# Editing a minibinder against a bacterial DUF4031 domain-containing protein

The target is a bacterial DUF4031 domain-containing protein: MAVYVDKPIWEQGGRLWCHLTADTAEELHAFATKLGLRRSRFQSKSARPWVDHYDIAEPKRGQAVALGAVEITLAQAGAQIARKREAARRGSGG

The starting binder is: DEEDSSSGFSFPPYFRSLIRRIRRASPEELTEIFAYFKGRAPDLREEAENPEGRKHIAEIIKAFEKRFTGPGKAAVERLRREILQ

Structure prediction before any mutation:
Amino acid sequence: MAVYVDKPIWEQGGRLWCHLTADTAEELHAFATKLGLRRSRFQSKSARPWVDHYDIAEPKRGQAVALGAVEITLAQAGAQIARKREAARRGSGG
Amino acid sequence: DEEDSSSGFSFPPYFRSLIRRIRRASPEELTEIFAYFKGRAPDLREEAENPEGRKHIAEIIKAFEKRFTGPGKAAVERLRREILQ
């Protein structure tokens, strides 16, 4: 059971954004609440749950790490999404 | 504090800054960004069904093409085909 933050490379509004993700939706929302994020900031596409996340920037990113979020690389973030997508498609296929 | 950015991976607000970052990235960061795109390729293929999304994704792939040499060019071409057909 873990919560993750990736590298903050997505520039918008003079800030660098990254993704807050988790192994489960329940873990993600619980952690986001502790971080003070509003649920309205949750990004989800019903057809693609493997991309579910919150967008965060500093200082929230540093606070997330202090609360136990695991820092991952961009390669790891891409691989995580790919694994979740594959698992979801095998489940529906089977 | 609040933002209207969606996934943030392939939409207009990030395209120009992402291209700039790819052009300036260290070899290590370039490899990381490229690996992220490989993981997202099936999702980006769906976004490329939209003409505007396709245009922006093609510009990003062109930026990768300008940075990769030798063996890396083949990897970029495979990504182009996977996303853009």

All structures and binding effects here are computed predictions, with no experimental measurement behind them.

## Round 1: E32H and E47K

In the binder's second helix, E32 hydrogen-bonds to target T73 and the backbone of L74 and A75, while E47 forms a salt bridge with target R48. Do E32H and E47K leave binding unchanged?

No, predicted binding falls sharply, so the starting sequence remains the working design. The binder shifts, H32 rests against target T73 and A75 without hydrogen bonds, and K47 has no lasting partner. Either polar loss could be responsible.

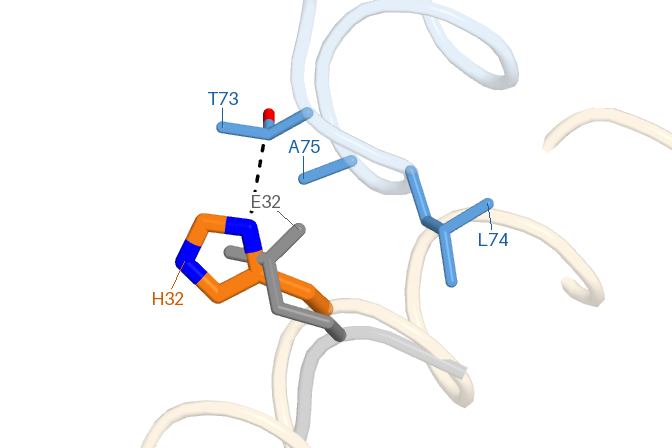
Binder edit E32H is shown with target T73, L74 and A75, the old side chain in gray, the new in orange and the target's residues in blue. In every panel, a dashed line is a polar contact in that particular model; a bond that most other predictions lack is treated as absent in the text.

## Round 2: Y14L, R21V and D43E

In the binder's first helix, Y14 lies against target W10, E11 and Q12, and R21 against target I9. In its second, D43 makes polar bonds to target R48, W50 and R85. Are Y14L, R21V and D43E likely to make the binder stickier?

No, likely less sticky, and they are dropped. L14 loses tyrosine's hydrogen bond to target Q12, and V21 hardly reaches target I9. E43 keeps target W50 and R85 but loses the backbone bond to R48. These losses may add up.

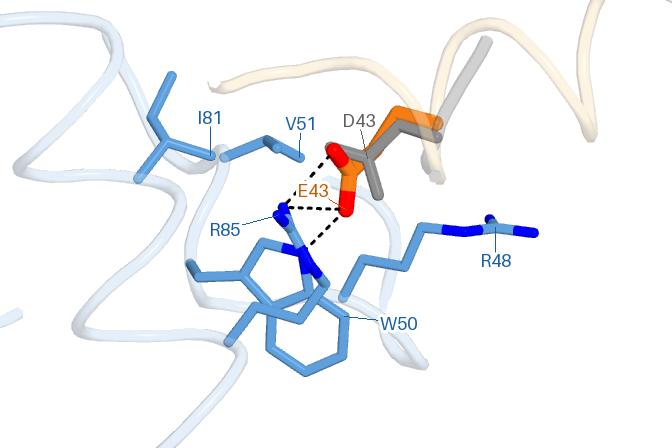
Binder edit D43E appears with target R48, W50, V51 and R85.

## Round 3: E32Y and R40L

Binder E32 bonds to target T73–A75, while R40, in the same helix, leans on target I81 near the like-charged R48. Would I regret ordering E32Y with R40L?

Probably: predicted binding is much worse, and neither is kept. No reliable bound arrangement emerges, so the new contacts are unknown. Tyrosine may be too bulky to reproduce glutamate's hydrogen bonds.

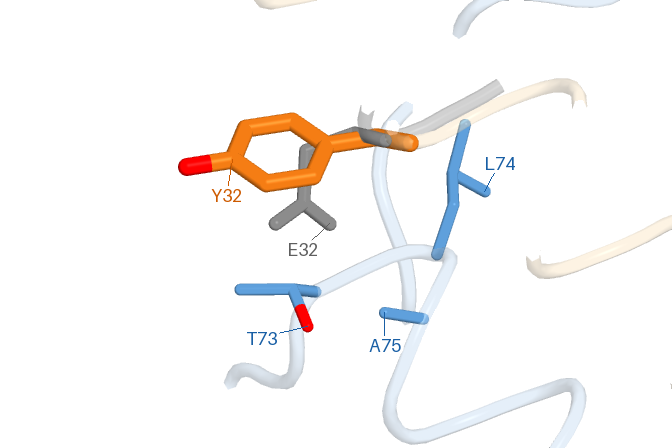
Binder edit E32Y appears with target T73, L74 and A75.

## Round 4: F11M, Y14E and R21E

Binder F11 sits in a loop without a stable contact, while Y14 and R21 cover target I9–Q12. What do F11M, Y14E and R21E do to the interaction?

They loosen it greatly in the prediction and are discarded. The binder moves, E14 only grazes target W10, H19 and H53, and E21 sits near the negative target E11. Lost nonpolar contact and charge repulsion are plausible causes.

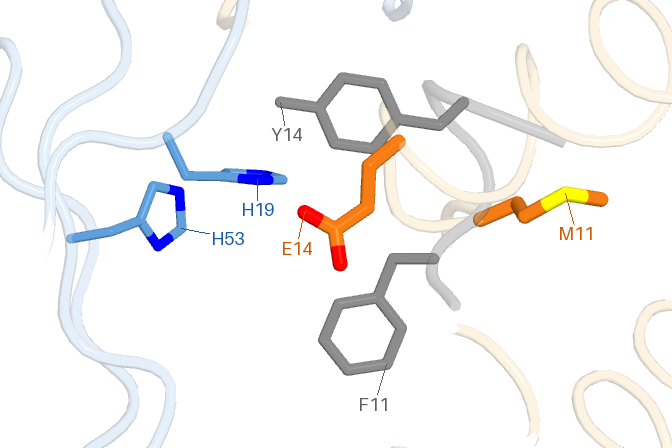
Binder edits Y14E and F11M appear with target H19 and H53, the old binder overlaid on the new pose.

## Round 5: R20Y, R21A and I33L

Binder R20 forms a salt bridge with target E11, R21 touches target I9, and second-helix I33 brushes target L74. What follows for target engagement from R20Y, R21A and I33L?

Probably weaker engagement, so the working design stands. In a shifted pose, L33 settles against target I9 and L74, but Y20 and A21 scarcely reach their partners. The added contact seems too little to replace the arginines.

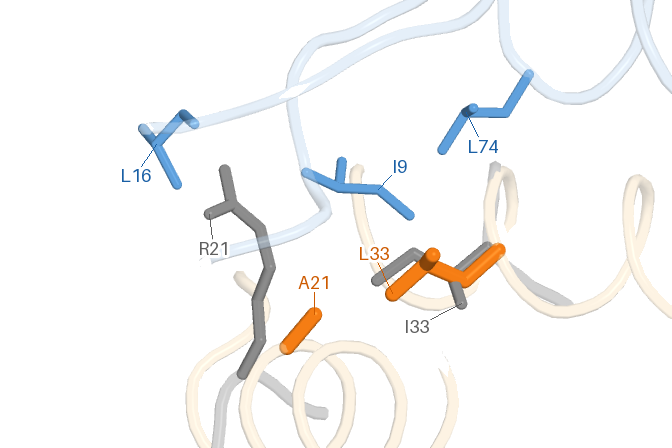
Binder edits I33L and R21A appear with target I9, L16 and L74.

## Round 6: S6A and A58L

Binder S6, in the opening loop, skims target Q43 and H53, and A58, in the third helix, has no regular partner. Do S6A and A58L leave binding unchanged?

Yes, predicted binding is about the same, and they are not adopted. Neither new side chain holds a target contact, which probably explains the indifference.

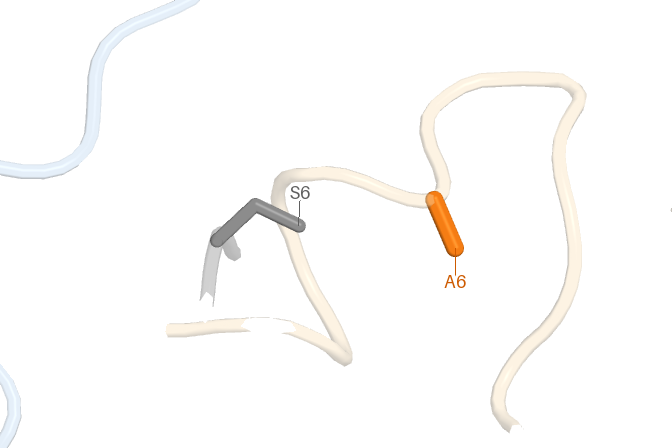
Binder edit S6A is shown with the old binder overlaid on the new pose and no target residue near enough to draw.

## Round 7: Y36H and P42I

In the binder's second helix, Y36 nestles among target W10, L74, A77 and G78, and P42 meets target R85. Are Y36H and P42I likely to make the binder stickier?

No, likely far less sticky, and both are dropped. The binder can no longer be placed with confidence. Histidine may fill that largely nonpolar patch poorly, though replacing proline could also alter the helix.

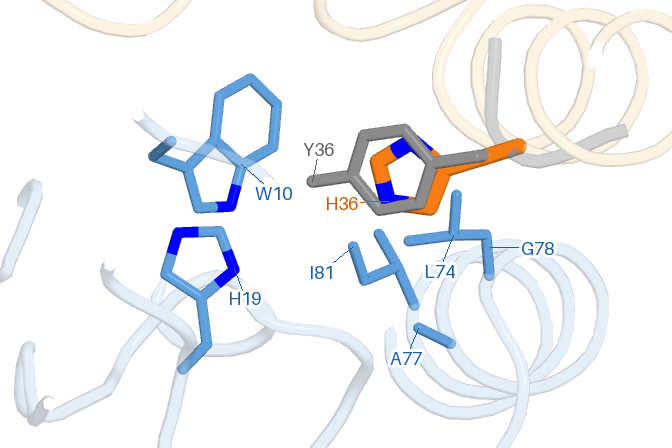
Binder edit Y36H appears with target W10, L74, A77 and G78.

## Round 8: R20E, R40F and D43S

Binder R20 pairs with target E11, R40 touches target I81, and D43 bonds to target R48, W50 and R85. Would I regret ordering R20E, R40F and D43S?

Probably, since modelled binding gets much worse; the working design stays. The pose changes, and F40 reaches target V51 as well as I81. However, E20 loses the salt bridge and S43 keeps only faint contacts, which likely outweighs that gain.

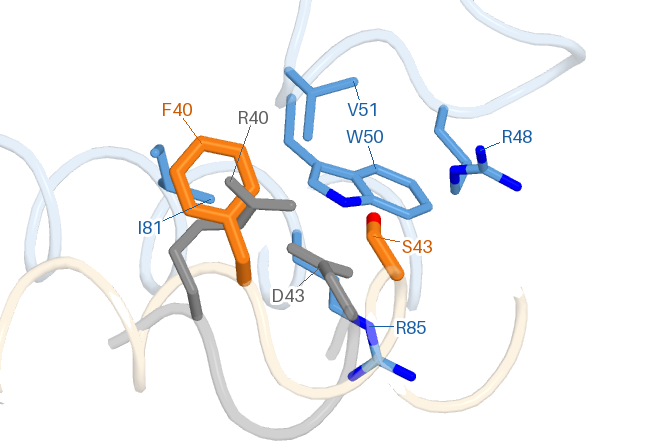
Binder edits D43S and R40F appear with target R48, W50, V51, I81 and R85.

## Round 9: E2D and D43Y

Binder E2, in the opening loop, has no lasting contact, whereas D43 links target R48, W50 and R85. What do E2D and D43Y do to the interaction?

They are predicted to loosen it severely and are set aside. There is no trustworthy pose to inspect, but a large, neutral tyrosine cannot replace the salt bridge to target R85, making it the likelier cause.

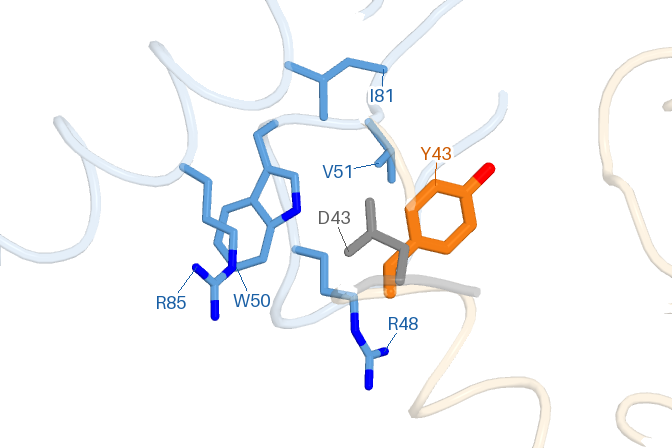
Binder edit D43Y appears with target R48, W50 and R85.

## Round 10: E2D and Y36T

Binder E2 lacks a steady partner, and Y36 lies against target W10, L74, A77 and G78. How should E2D with Y36T affect target engagement?

Expect much weaker engagement; neither is kept. The bound arrangement is again uncertain. Threonine is probably too short to span tyrosine's patch, although E2D is never tested alone and cannot be cleared.

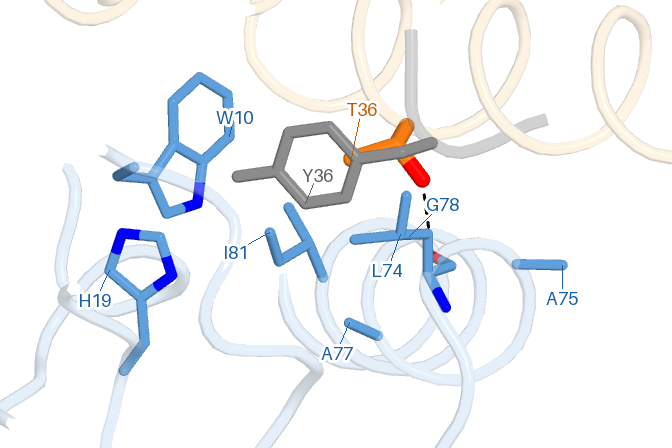
Binder edit Y36T appears with target W10, L74, A77 and G78.

## Round 11: S17P, A35S and P42N

Binder S17 hydrogen-bonds to the backbone of target E11, while A35 and P42 touch target A75 and R85, respectively. Do S17P, A35S and P42N leave binding unchanged?

No, computed binding drops steeply, and the edits are discarded. All three positions keep their neighbors, but P17 lacks serine's hydrogen bond. Proline may also strain the first helix, a cost that contacts alone would not reveal.

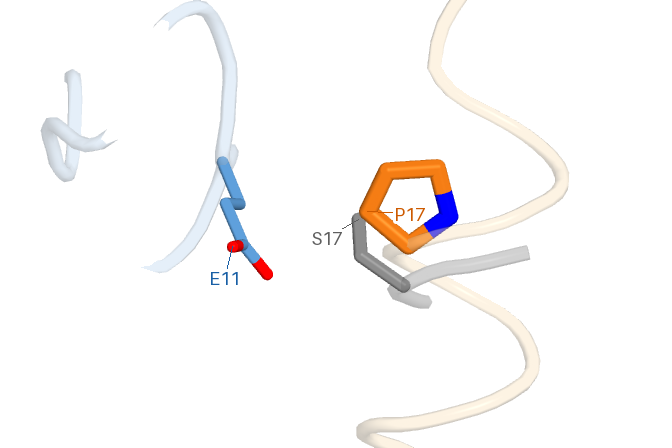
Binder edit S17P appears with target E11.

## Round 12: S17Y and E32M

Binder S17 bonds to target E11, and E32 to target T73–A75. Are S17Y and E32M likely to make the binder stickier?

No, likely much less sticky, so the working design is unchanged. No dependable pose is found. Methionine is a poor hydrogen-bond partner and tyrosine may crowd serine's place, so either could contribute.

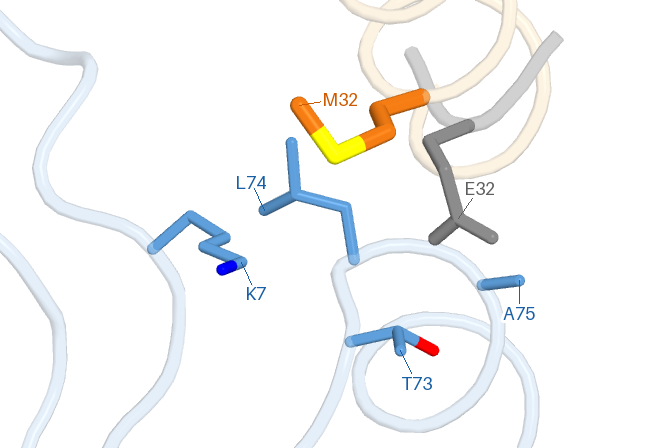
Binder edit E32M appears with target K7, T73, L74 and A75.

## Round 13: E29T and E46Q

In the binder's second helix, E29 just brushes target I9, and E46 target R48. Would I regret ordering E29T and E46Q?

Probably: predicted binding gets worse, and both are dropped. T29 has no stable contact, Q46 still skims target R48, and binder E32 loses its hydrogen bond to target T73. The edited residues' own contacts explain little, so the effect may be indirect.

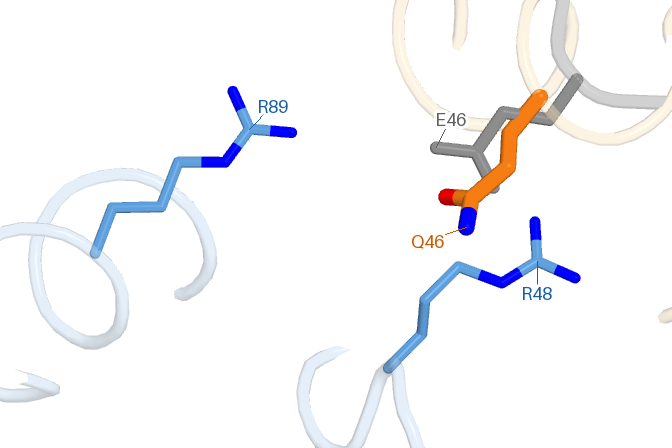
Binder edit E46Q appears with target R48 and R89.

## Round 14: F9W, R21I and G39A

Binder loop residue F9 touches target W10, R21 touches target I9, and the backbone of second-helix G39 bonds to target R85. What do F9W, R21I and G39A do to the interaction?

They loosen it in the model and are not retained. The old contacts at these positions survive, while W9 adds target Q12 and H19 and A39 adds target G78. Losses along the first helix, including binder R20's salt bridge to target E11, may outweigh those gains.

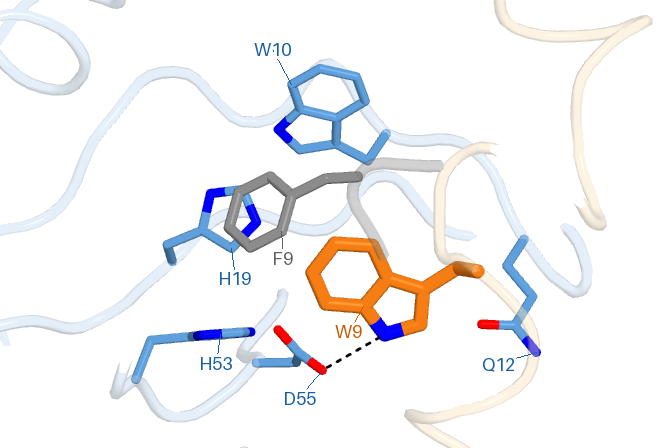
Binder edit F9W appears with target W10, Q12 and H19, the old binder overlaid on the new pose.

## Round 15: E3L and S10K

In the binder's opening loop, E3 grazes target W17 and R41, and S10 has no consistent partner. What follows for target engagement from E3L and S10K?

Probably stronger engagement, and both enter the working design. Neither new residue holds a steady contact, so there is no direct explanation. The binder shifts, its F9 leaves target W10, and its E47 gains a salt bridge to target K45, which may help.

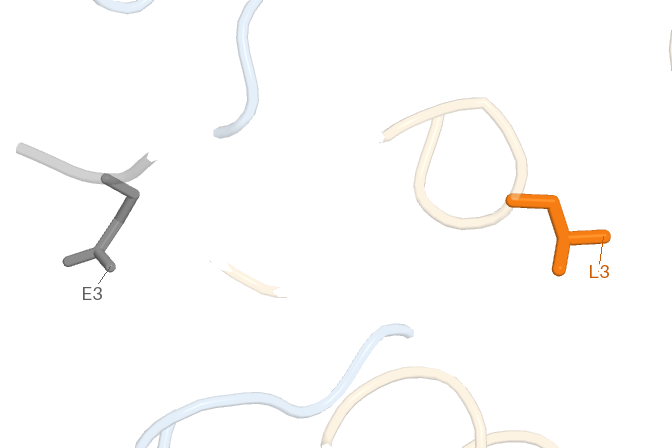
Binder edit E3L is shown with the old binder overlaid on the new pose and no target residue near enough to draw.

## Round 16: Y14I, E32Q and K38V

In the new working design, Y14 touches target W10 and E11, E32 bonds to target T73–A75, and second-helix K38 has no lasting contact. Do Y14I, E32Q and K38V leave binding unchanged?

No, predicted binding goes up, and all three are carried forward. The pose shifts, I14 rests on target W10 and Q12, and V38 remains unengaged. Q32 keeps glutamate's hydrogen bonds, suggesting that they matter more than its charge. No single edit can be given the credit.

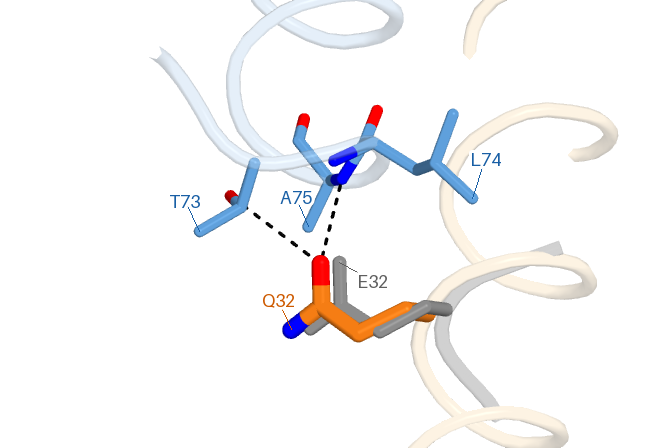
Binder edit E32Q appears with target T73, L74 and A75.

## What does this target want from a binder?

The best design overall carries E3L, S10K, Y14I, E32Q and K38V: DELDSSSGFKFPPIFRSLIRRIRRASPEELTQIFAYFVGRAPDLREEAENPEGRKHIAEIIKAFEKRFTGPGKAAVERLRREILQ

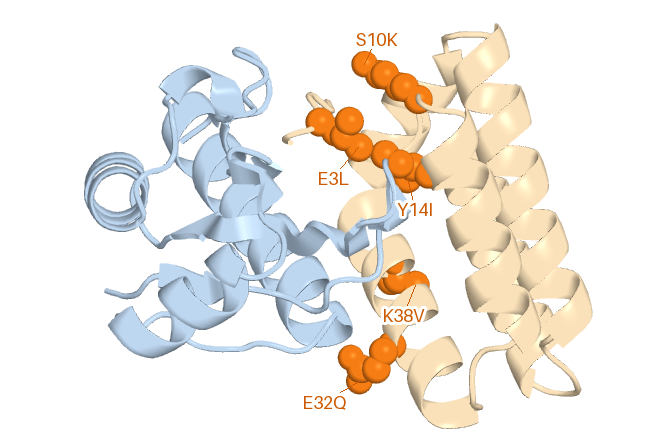
The final complex shows the target in pale blue and the binder in pale orange, with side chains that differ from the start as orange spheres.

This design has a confidently modelled interface and is predicted to bind better than the start. Its L3 now rests on target Q12 and W17, and its F9 is back on target W10. Because every round combines edits, preferences at single positions are inferences.

On the binder's second helix, the predictions favor glutamine or glutamate at 32, accepting hydrogen bonds from target T73–A75 where a target helix begins. They favor a large aromatic, Y36, against target W10 and L74, and a short acid, D43, beside target W50 and R85. Acids at binder 46 and 47 complement target R48 and K45.

On the first helix, they favor nonpolar bulk at 14 and 18 against target W10, a small serine at 17, and arginines at 20 and 21 facing target E11 and I9.

They disfavor aromatic or nonpolar replacements at binder 32, smaller residues at 36, loss of charge at 43, acids at 14, 20 or 21, and proline or tyrosine at 17. Extra nonpolar contact is not predicted to pay when established hydrogen bonds and salt bridges are lost along with it.